# Shaping a minibinder against a DUF861 protein

A surface built from β-strands poses two chemical problems for a binder. Its nonpolar side chains must be covered by a closely matching shape, while any exposed backbone groups need hydrogen-bond partners once water is displaced. The site studied here, on a DUF861 domain-containing protein from a Solirubrobacterales bacterium, consisted largely of strands, and the binder was a 78-residue protein with three helices. All structures and binding effects described here were computer predictions rather than measurements.

Target sequence: MNRHPVLEDLTPDPPEPDQIVSGTPEISELTLLEASDGSVAGLWQLTPGVVTDTEVEESFMVITGNGRVLFEDGSELKLAPGVIHHFEGGEKTTWEIDETLLKAYWIR

Starting binder: QKEFIFNFKKFFKKFLKAAKAGDKDELIEVIIMLLEEALEELEELEDEDDEEFIEYQKKVIEDFLEALRKFREERKKQ

Structure prediction before any mutation:
């Protein structure tokens, strides 16, 4: 189990305490682009643990890591290198991370 | 939830190198290359049974690429 960041130079963006379900997950990010229309592209990294979130409209691609995203309806999205997914926005999710996850994302 | 797992081995090392160097321009280029490779993999599967999922994934990738290419062009003008 990889408990450490894959990339150590990213900016820490720790989860709020009420988002942490278990473990000591650490979030970090790097903003690559900010457009005048407010859209953003970047990198996001989450170390092992379980966190909750409410998603915005976002597309992402998993670069490395393993885990899953659980949705309110009981369905699950597998997270593994090469997975690409789009959130419509508003989903209440639980991220269960087994090996530090690094994703590239785009938010419009 | 459905997913397709793309094989990124070709560009993964290049991604890590650019990320460790903090090279944002190179990172954008490598992400574009990864997304282009993913789109090529989906096009090879167009005769498979799950056509609606494949088209959905292509749309997601194409939108992501369009955004990154637009940002890349804007940076070239500066």
């Amino acid at each position: 189990m990889n408990r450490h960041p894959v990339l150590e130079d990213l900016t820490p963006d720790p989860p709020e305490p009420d988002q942490i379900v278990s473990g000591t997950p650490e979030i970090s990010e790097l903003t690559l682009l900010e457009a005048s229309d407010g859209s953003v592209a970047g990198l996001w990294q989450l170390t092992p643990g379980v966190v909750t979130d409410t998603e915005v409209e976002e597309s992402f691609m998993v670069i490395t890591g393993n885990g899953r995203v659980l949705f309110e309806d009981g369905s699950e999205l597998k997270l593994a290198p090469g997975v690409i997914h789009h959130f419509e926005g508003g989903e209440k999710t639980t991220w269960e991370i087994d090996e530090t996850l690094l994703k590239a994302y785009w938010i419009r | 939830q459905k997913e397709f797992i793309f094989n990124f081995k070709k560009f993964f090392k290049k991604f890590l190198k650019a990320a460790k160097a903090g090279d944002k321009d190179e990172l954008i280029e490598v992400i574009i290359m990864l997304l282009e490779e993913a789109l090529e993999e989906l096009e090879e599967l167009e005769d498979e049974d799950d056509e609606e999922f494949i088209e959905y994934q292509k749309k997601v990738i194409e939108d992501f690429l369009e955004a990154l290419r637009k940002f890349r062009e804007e940076r070239k003008k500066q």

In the starting model, the binder's N-terminal loop lay against the target, with binder F6 forming a backbone hydrogen bond to target G82. Helix 1 covered target L43 and I63, helix 2 met target L32, M61 and A104, and helix 3 reached target I84, H86 and W106. Each mutant carried one swap in the binder and was compared with the parent sequence, meaning the best design up to that point.

## 1. E3Q

E3Q, in the N-terminal loop, was computed to be favorable. The glutamate had rested against target V83, whereas glutamine met target L77 and K78 and hydrogen-bonded to the K78 backbone. A neutral amide can donate as well as accept hydrogen bonds, which may have suited this strand. Although binder Q57 lost its hydrogen bond to target I84 and binder D63 its salt bridge to target R108, the swap was carried forward.

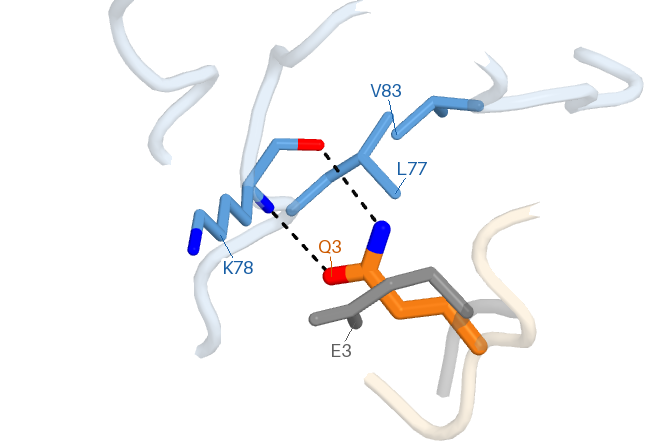
E3Q with target L77, K78 and V83, showing the old side chain in gray, the new one in orange and target residues in blue. Dashes in these pictures mark polar contacts in a single prediction; the text follows the consensus of the predictions, so the two can differ.

## 2. A19K

With A19K in helix 1, predicted binding was essentially unchanged. Alanine had touched target L7, while the longer lysine reached target L102 instead. Trading one leucine neighbor for another apparently brought no net benefit, and alanine stayed.

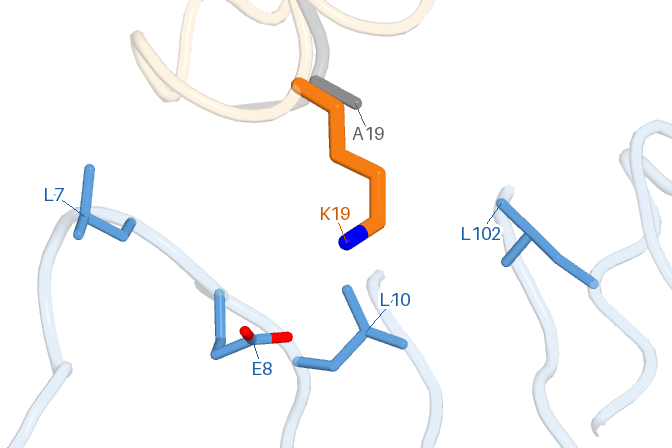
A19K with target L7, E8, L10 and L102.

## 3. Y56F

The helix 3 mutant Y56F ranked about level with the parent sequence. Tyrosine had only grazed target H86 and E88, and without its hydroxyl the ring settled against H86. Gains elsewhere, including the restored salt bridge from binder D63, may have been offset by losses such as binder F64's contacts with target S59 and F60. Tyrosine was retained.

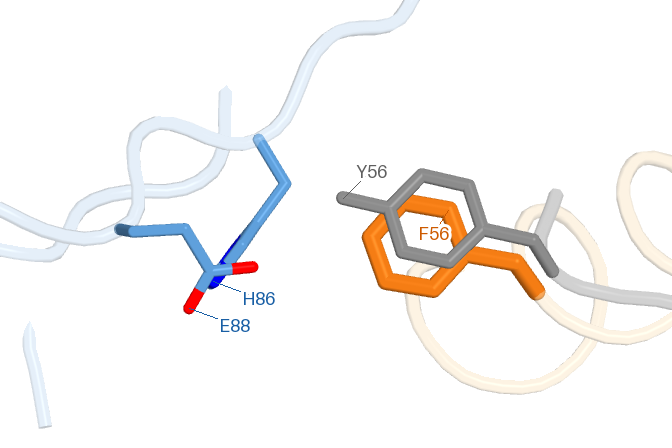
Y56F beside target H86 and E88.

## 4. F8I

The modelled interface improved with the loop swap F8I. Phenylalanine had contacted target M61, G82 and I84; isoleucine kept G82 but otherwise lay against target I63 and P81. Binder F6 now reached target M61, suggesting that the smaller side chain let the loop distribute its nonpolar groups more comfortably. Binder Q57 also recovered its hydrogen bond to target I84. F8I joined E3Q in the parent sequence.

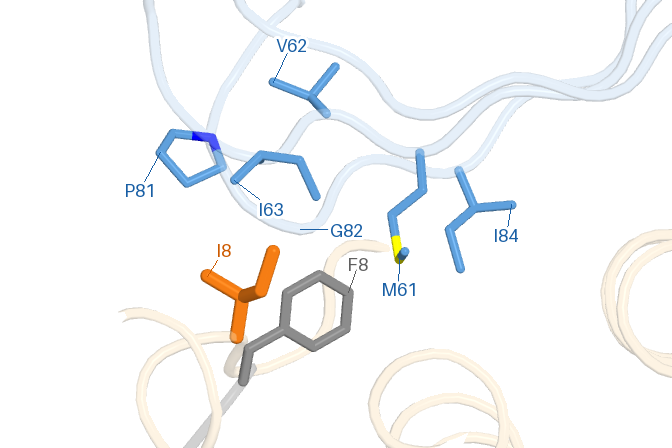
F8I among target M61, I63, P81, G82 and I84.

## 5. V60I

V60I, in helix 3, was computed to be neutral. Both side chains leaned on target H86, and the extra carbon found no new partner. The swap was not kept.

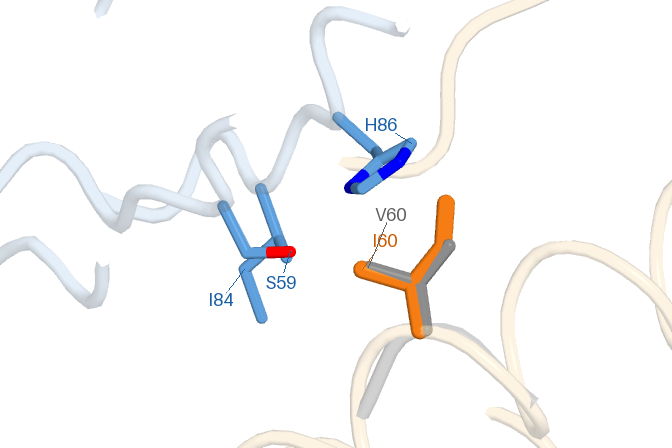
V60I with target S59, I84 and H86.

## 6. F4Y

The loop swap F4Y left the ranking much as it was. Phenylalanine had only brushed target G82, V83 and I84, and tyrosine stayed marginal, skimming G82. With the ring so little engaged, a hydroxyl probably had little to offer, and the parent sequence stood.

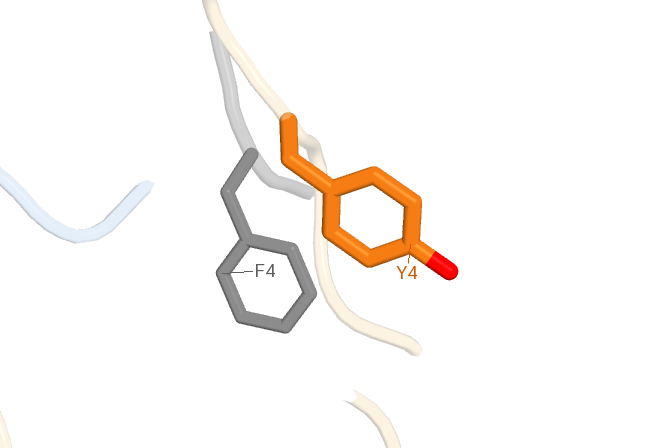
F4Y, with no target residue near enough to be drawn.

## 7. L16E

Predicted binding was weaker with L16E in helix 1. Leucine had made glancing contact with target V6, whereas glutamate lay against target P5, and binder K20 lost touch with target L7. Placing a carboxylate beside this nonpolar stretch may have cost hydration without supplying a charged partner. Leucine was kept.

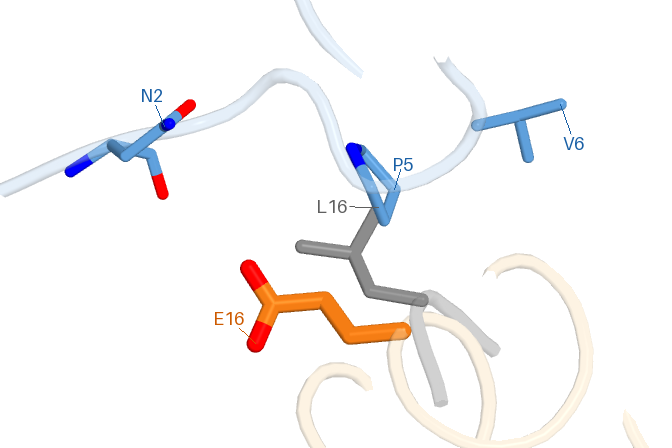
L16E near target N2, P5 and V6.

## 8. I61F

I61F, in helix 3, ranked far worse and was discarded. Either residue contacted target I84, but the surroundings changed: binder F6 lost target I84, binder I5 lost target G82, and binder L35 lost target M61. The bulky ring plausibly displaced its neighbors, at a cost that new contacts from binder F4 and Y56 did not repay.

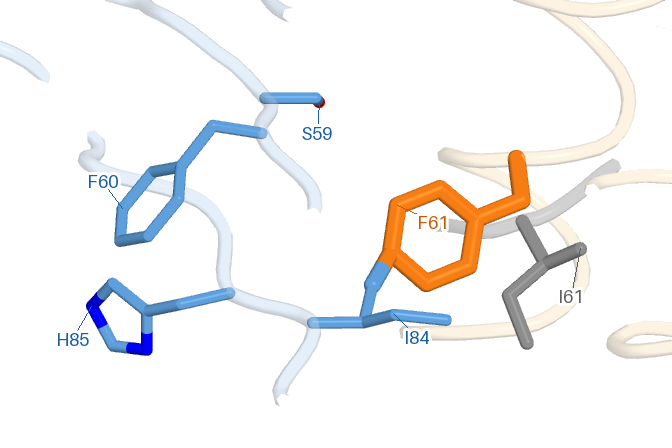
I61F with target S59, F60, I84 and H85.

## 9. F71Y

The helix 3 swap F71Y made no appreciable difference to predicted binding. Phenylalanine had spanned target L33, A35, S39, V40, A41 and W106, while tyrosine retained only L33. The contacts did not explain why so broad a loss was tolerated. The parent sequence was unchanged.

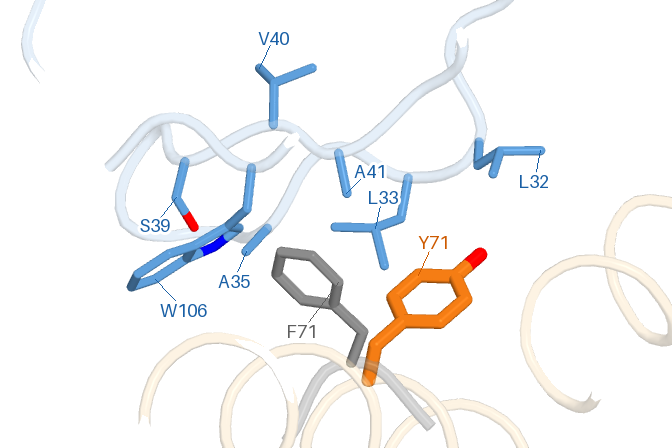
F71Y among target L33, A35, S39, V40, A41 and W106.

## 10. A67V

A67V, in helix 3, was computed to be unfavorable. Alanine had sat against target W106, but valine touched target S39 instead. Valine branches right beside the backbone, a shape that suits helices poorly and may have fitted awkwardly next to the tryptophan. Alanine remained.

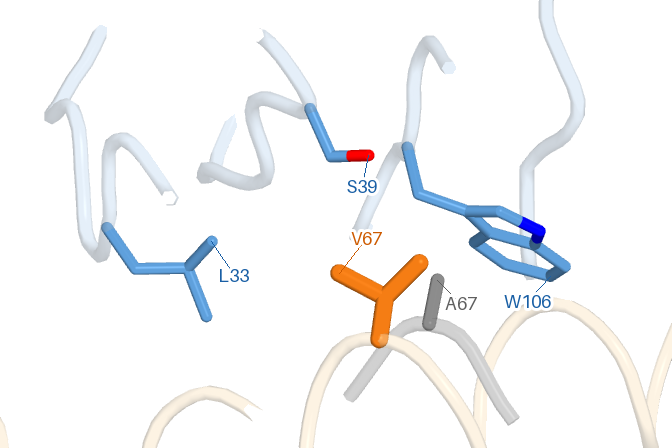
A67V with target L33, S39 and W106.

## 11. F71L

F71L, in helix 3, ranked on a par with the parent sequence and was not adopted. Leucine held target L33 and A35 but gave up the rest of the ring's patch, including target W106, while binder E74 gained contact with A35. An aromatic ring therefore seemed dispensable here.

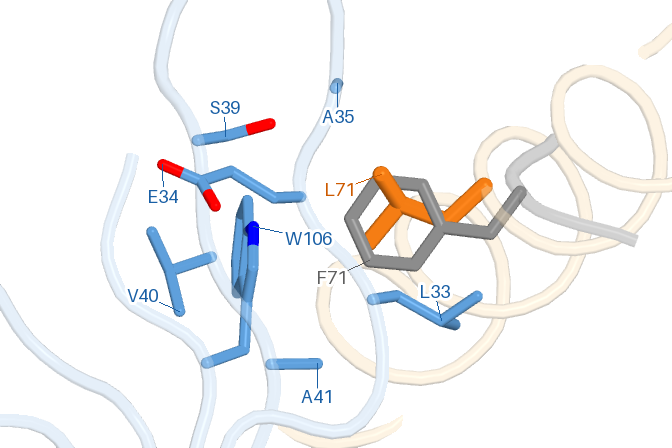
F71L beside target L33, A35, S39, A41 and W106.

## 12. F64I

The modelled interface deteriorated with F64I in helix 3. Phenylalanine had bridged target S59, F60, Y105 and W106, whereas isoleucine reached only S59, and binder D63 also came away from W106. The shorter side chain probably could not span the strands as the flat ring had, so phenylalanine stayed.

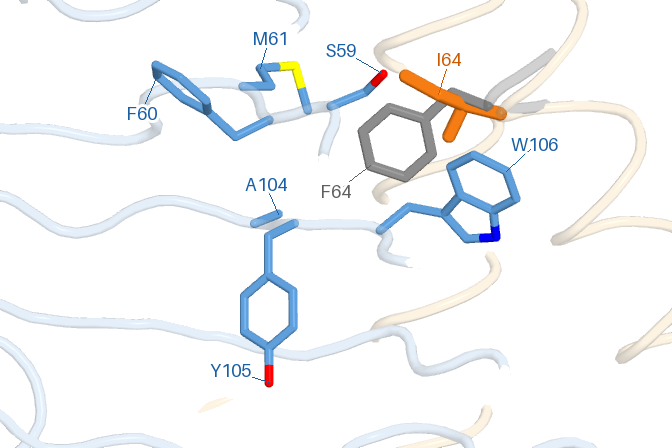
F64I with target S59, F60, Y105 and W106.

## 13. I31S

Predicted binding held steady with I31S in helix 2. Isoleucine had rested on target A104, while serine scarcely reached A104 or target M61. Binder F15 picked up A104 and binder L27 met target L43, so neighbors may have compensated for the missing bulk. The swap was not carried forward.

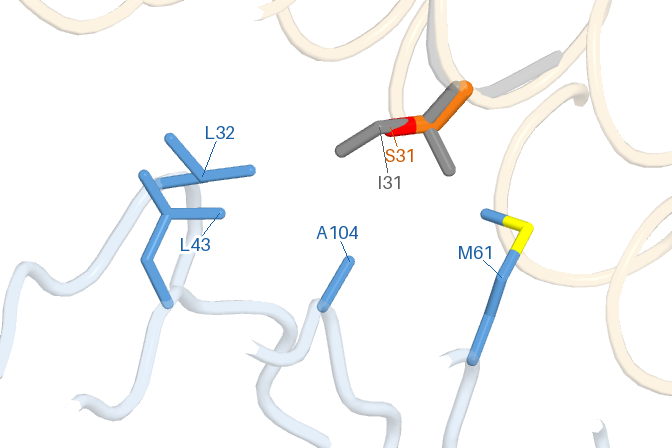
I31S near target L32, L43, M61 and A104.

## 14. F6L

The loop mutant F6L ranked about the same as the parent sequence. Leucine lost the ring's contacts with target M61 and I84, but still touched target G82 and kept the backbone hydrogen bond to it. That bond requires no particular side chain, which may explain the tolerance. Phenylalanine was retained.

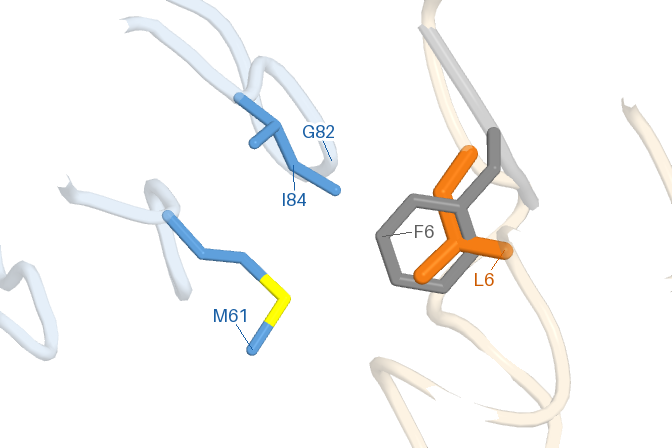
F6L with target M61, G82 and I84.

## 15. L35M

L35M, in helix 2, weakened predicted binding. Methionine preserved leucine's contact with target M61 and added target I84. However, binder Q57 lost its hydrogen bond to I84, binder D63 its salt bridge to target R108, and binder F64 its contact with target S59. The longer side chain may have unsettled helix 3, and the swap was dropped.

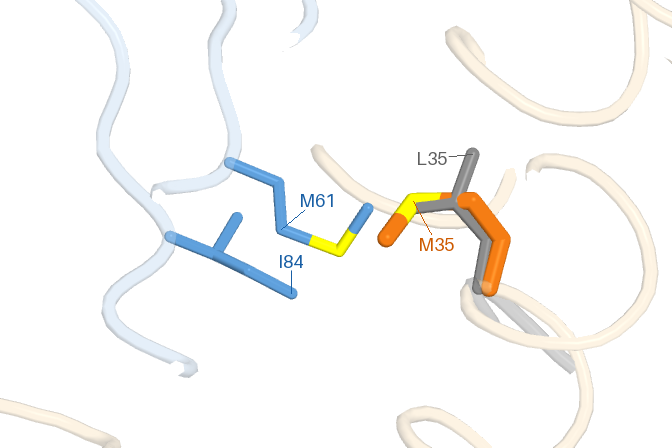
L35M beside target M61 and I84.

## 16. A67L

A67L, in helix 3, was computed to be roughly neutral. Leucine exchanged alanine's contact with target W106 for target L33, S39 and R108. Binder F4 gained a backbone hydrogen bond to target I84 as binder Q57 lost its own. Since leucine is larger than valine, the earlier A67V penalty more likely reflected shape than size. The parent sequence kept alanine.

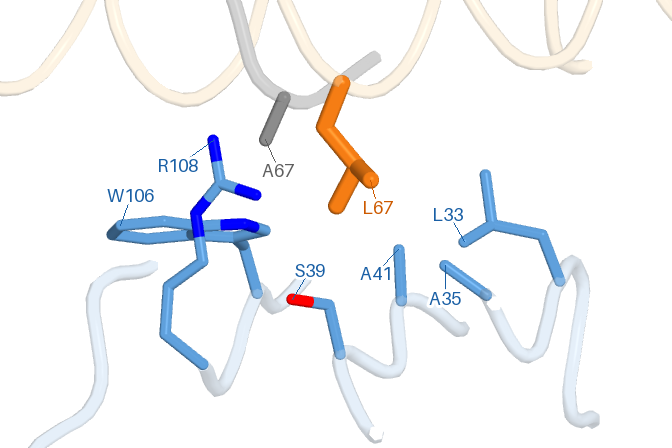
A67L among target L33, S39, W106 and R108.

## 17. I31F

With I31F in helix 2, predicted binding was much weaker. The ring kept target A104 and added target M61, but binder F6 lost M61 and binder I8 lost target I63 and P81. Given that serine had been tolerated, this position seemed more sensitive to crowding than to lost contact. The mutant was set aside.

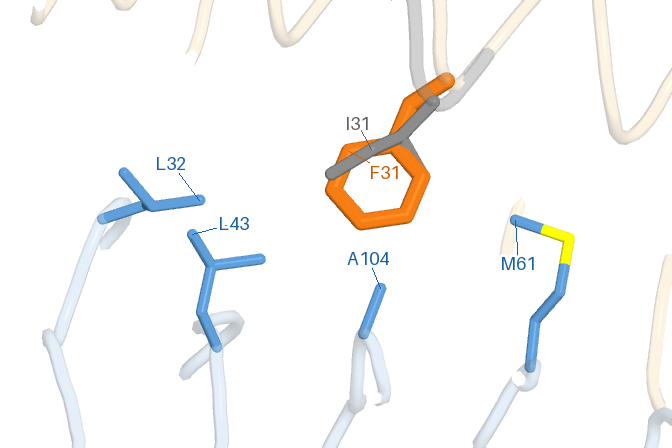
I31F near target L32, L43, M61 and A104.

## 18. L35P

L35P, in helix 2, was computed to be strongly unfavorable. Proline hardly reached target M61, which leucine had covered, and binder K24 lost its hydrogen bond to the backbone of target T31. Proline lacks the amide hydrogen needed within a helix, so distortion probably compounded the lost packing. Leucine stayed.

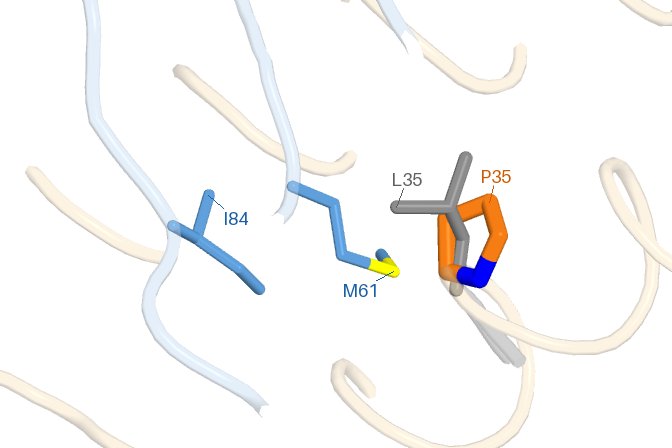
L35P beside target M61 and I84.

## 19. L68Y

The helix 3 mutant L68Y ranked better. Leucine had only skimmed target A41, whereas tyrosine lay against target A41 and Y105 and hydrogen-bonded to the Y105 backbone. Binder F64 also gained target M61 and I84, although binder D63 lost its salt bridge. A ring tipped with a hydroxyl plausibly suited a spot offering both nonpolar surface and an accessible backbone group. The swap was kept.

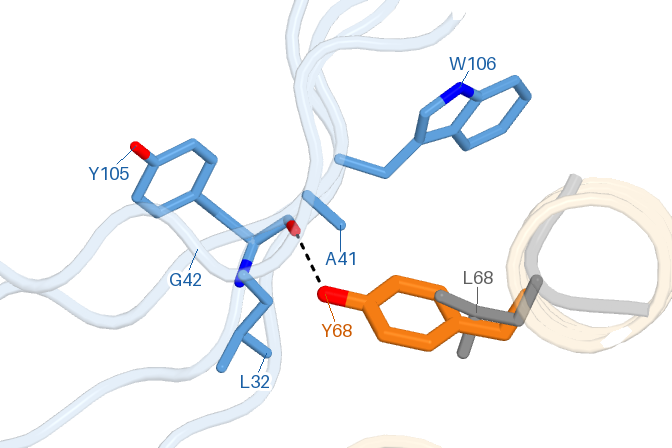
L68Y with target L32, A41, G42, Y105 and W106.

## The resulting design

The best design combined E3Q, F8I and L68Y. It ranked far better than the starting binder, and its interface was predicted with confidence.

Final binder: QKQFIFNIKKFFKKFLKAAKAGDKDELIEVIIMLLEEALEELEELEDEDDEEFIEYQKKVIEDFLEAYRKFREERKKQ

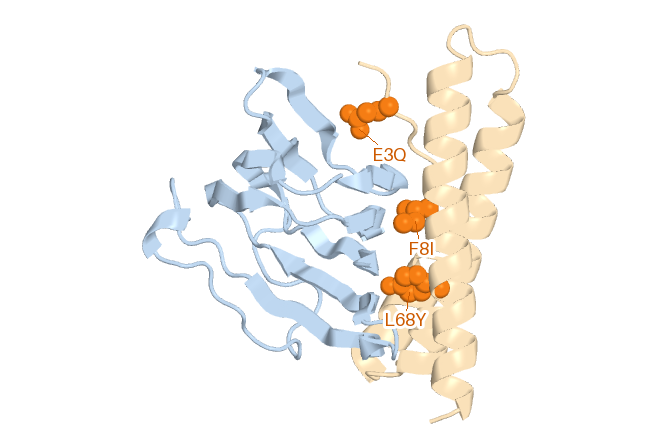
The whole final complex, with the target in pale blue, the binder in pale orange and the side chains changed by E3Q, F8I and L68Y as orange spheres.

## What this target wants from a binder

The predictions favored well-fitted nonpolar coverage of the strands around target M61, I63, I84 and W106, supported by hydrogen bonds to the target backbone. On the binder, that meant glutamine at position 3 to engage target K78, tyrosine at 68 to engage target Y105, and a loop backbone at 6 placed to bond with target G82. The salt bridge to target R108 appeared less important, since it disappeared in two favorable swaps.

For the nonpolar contacts, the models preferred isoleucine at binder positions 8 and 61, leucine at 35 and the broad phenylalanine ring at 64. Binder F12, F15, L27 and L34 also lined the interface, but were never varied. Binder positions 4, 6, 19, 56, 60 and 71 tolerated the swaps tried, as did 31 with serine and 67 with leucine.

The predictions argued against phenylalanine at binder positions 31 and 61, proline or methionine at 35, isoleucine at 64, valine at 67 and glutamate at 16. Around target M61 and I84 especially, they favored side chains that left room for their neighbors over ones that added bulk.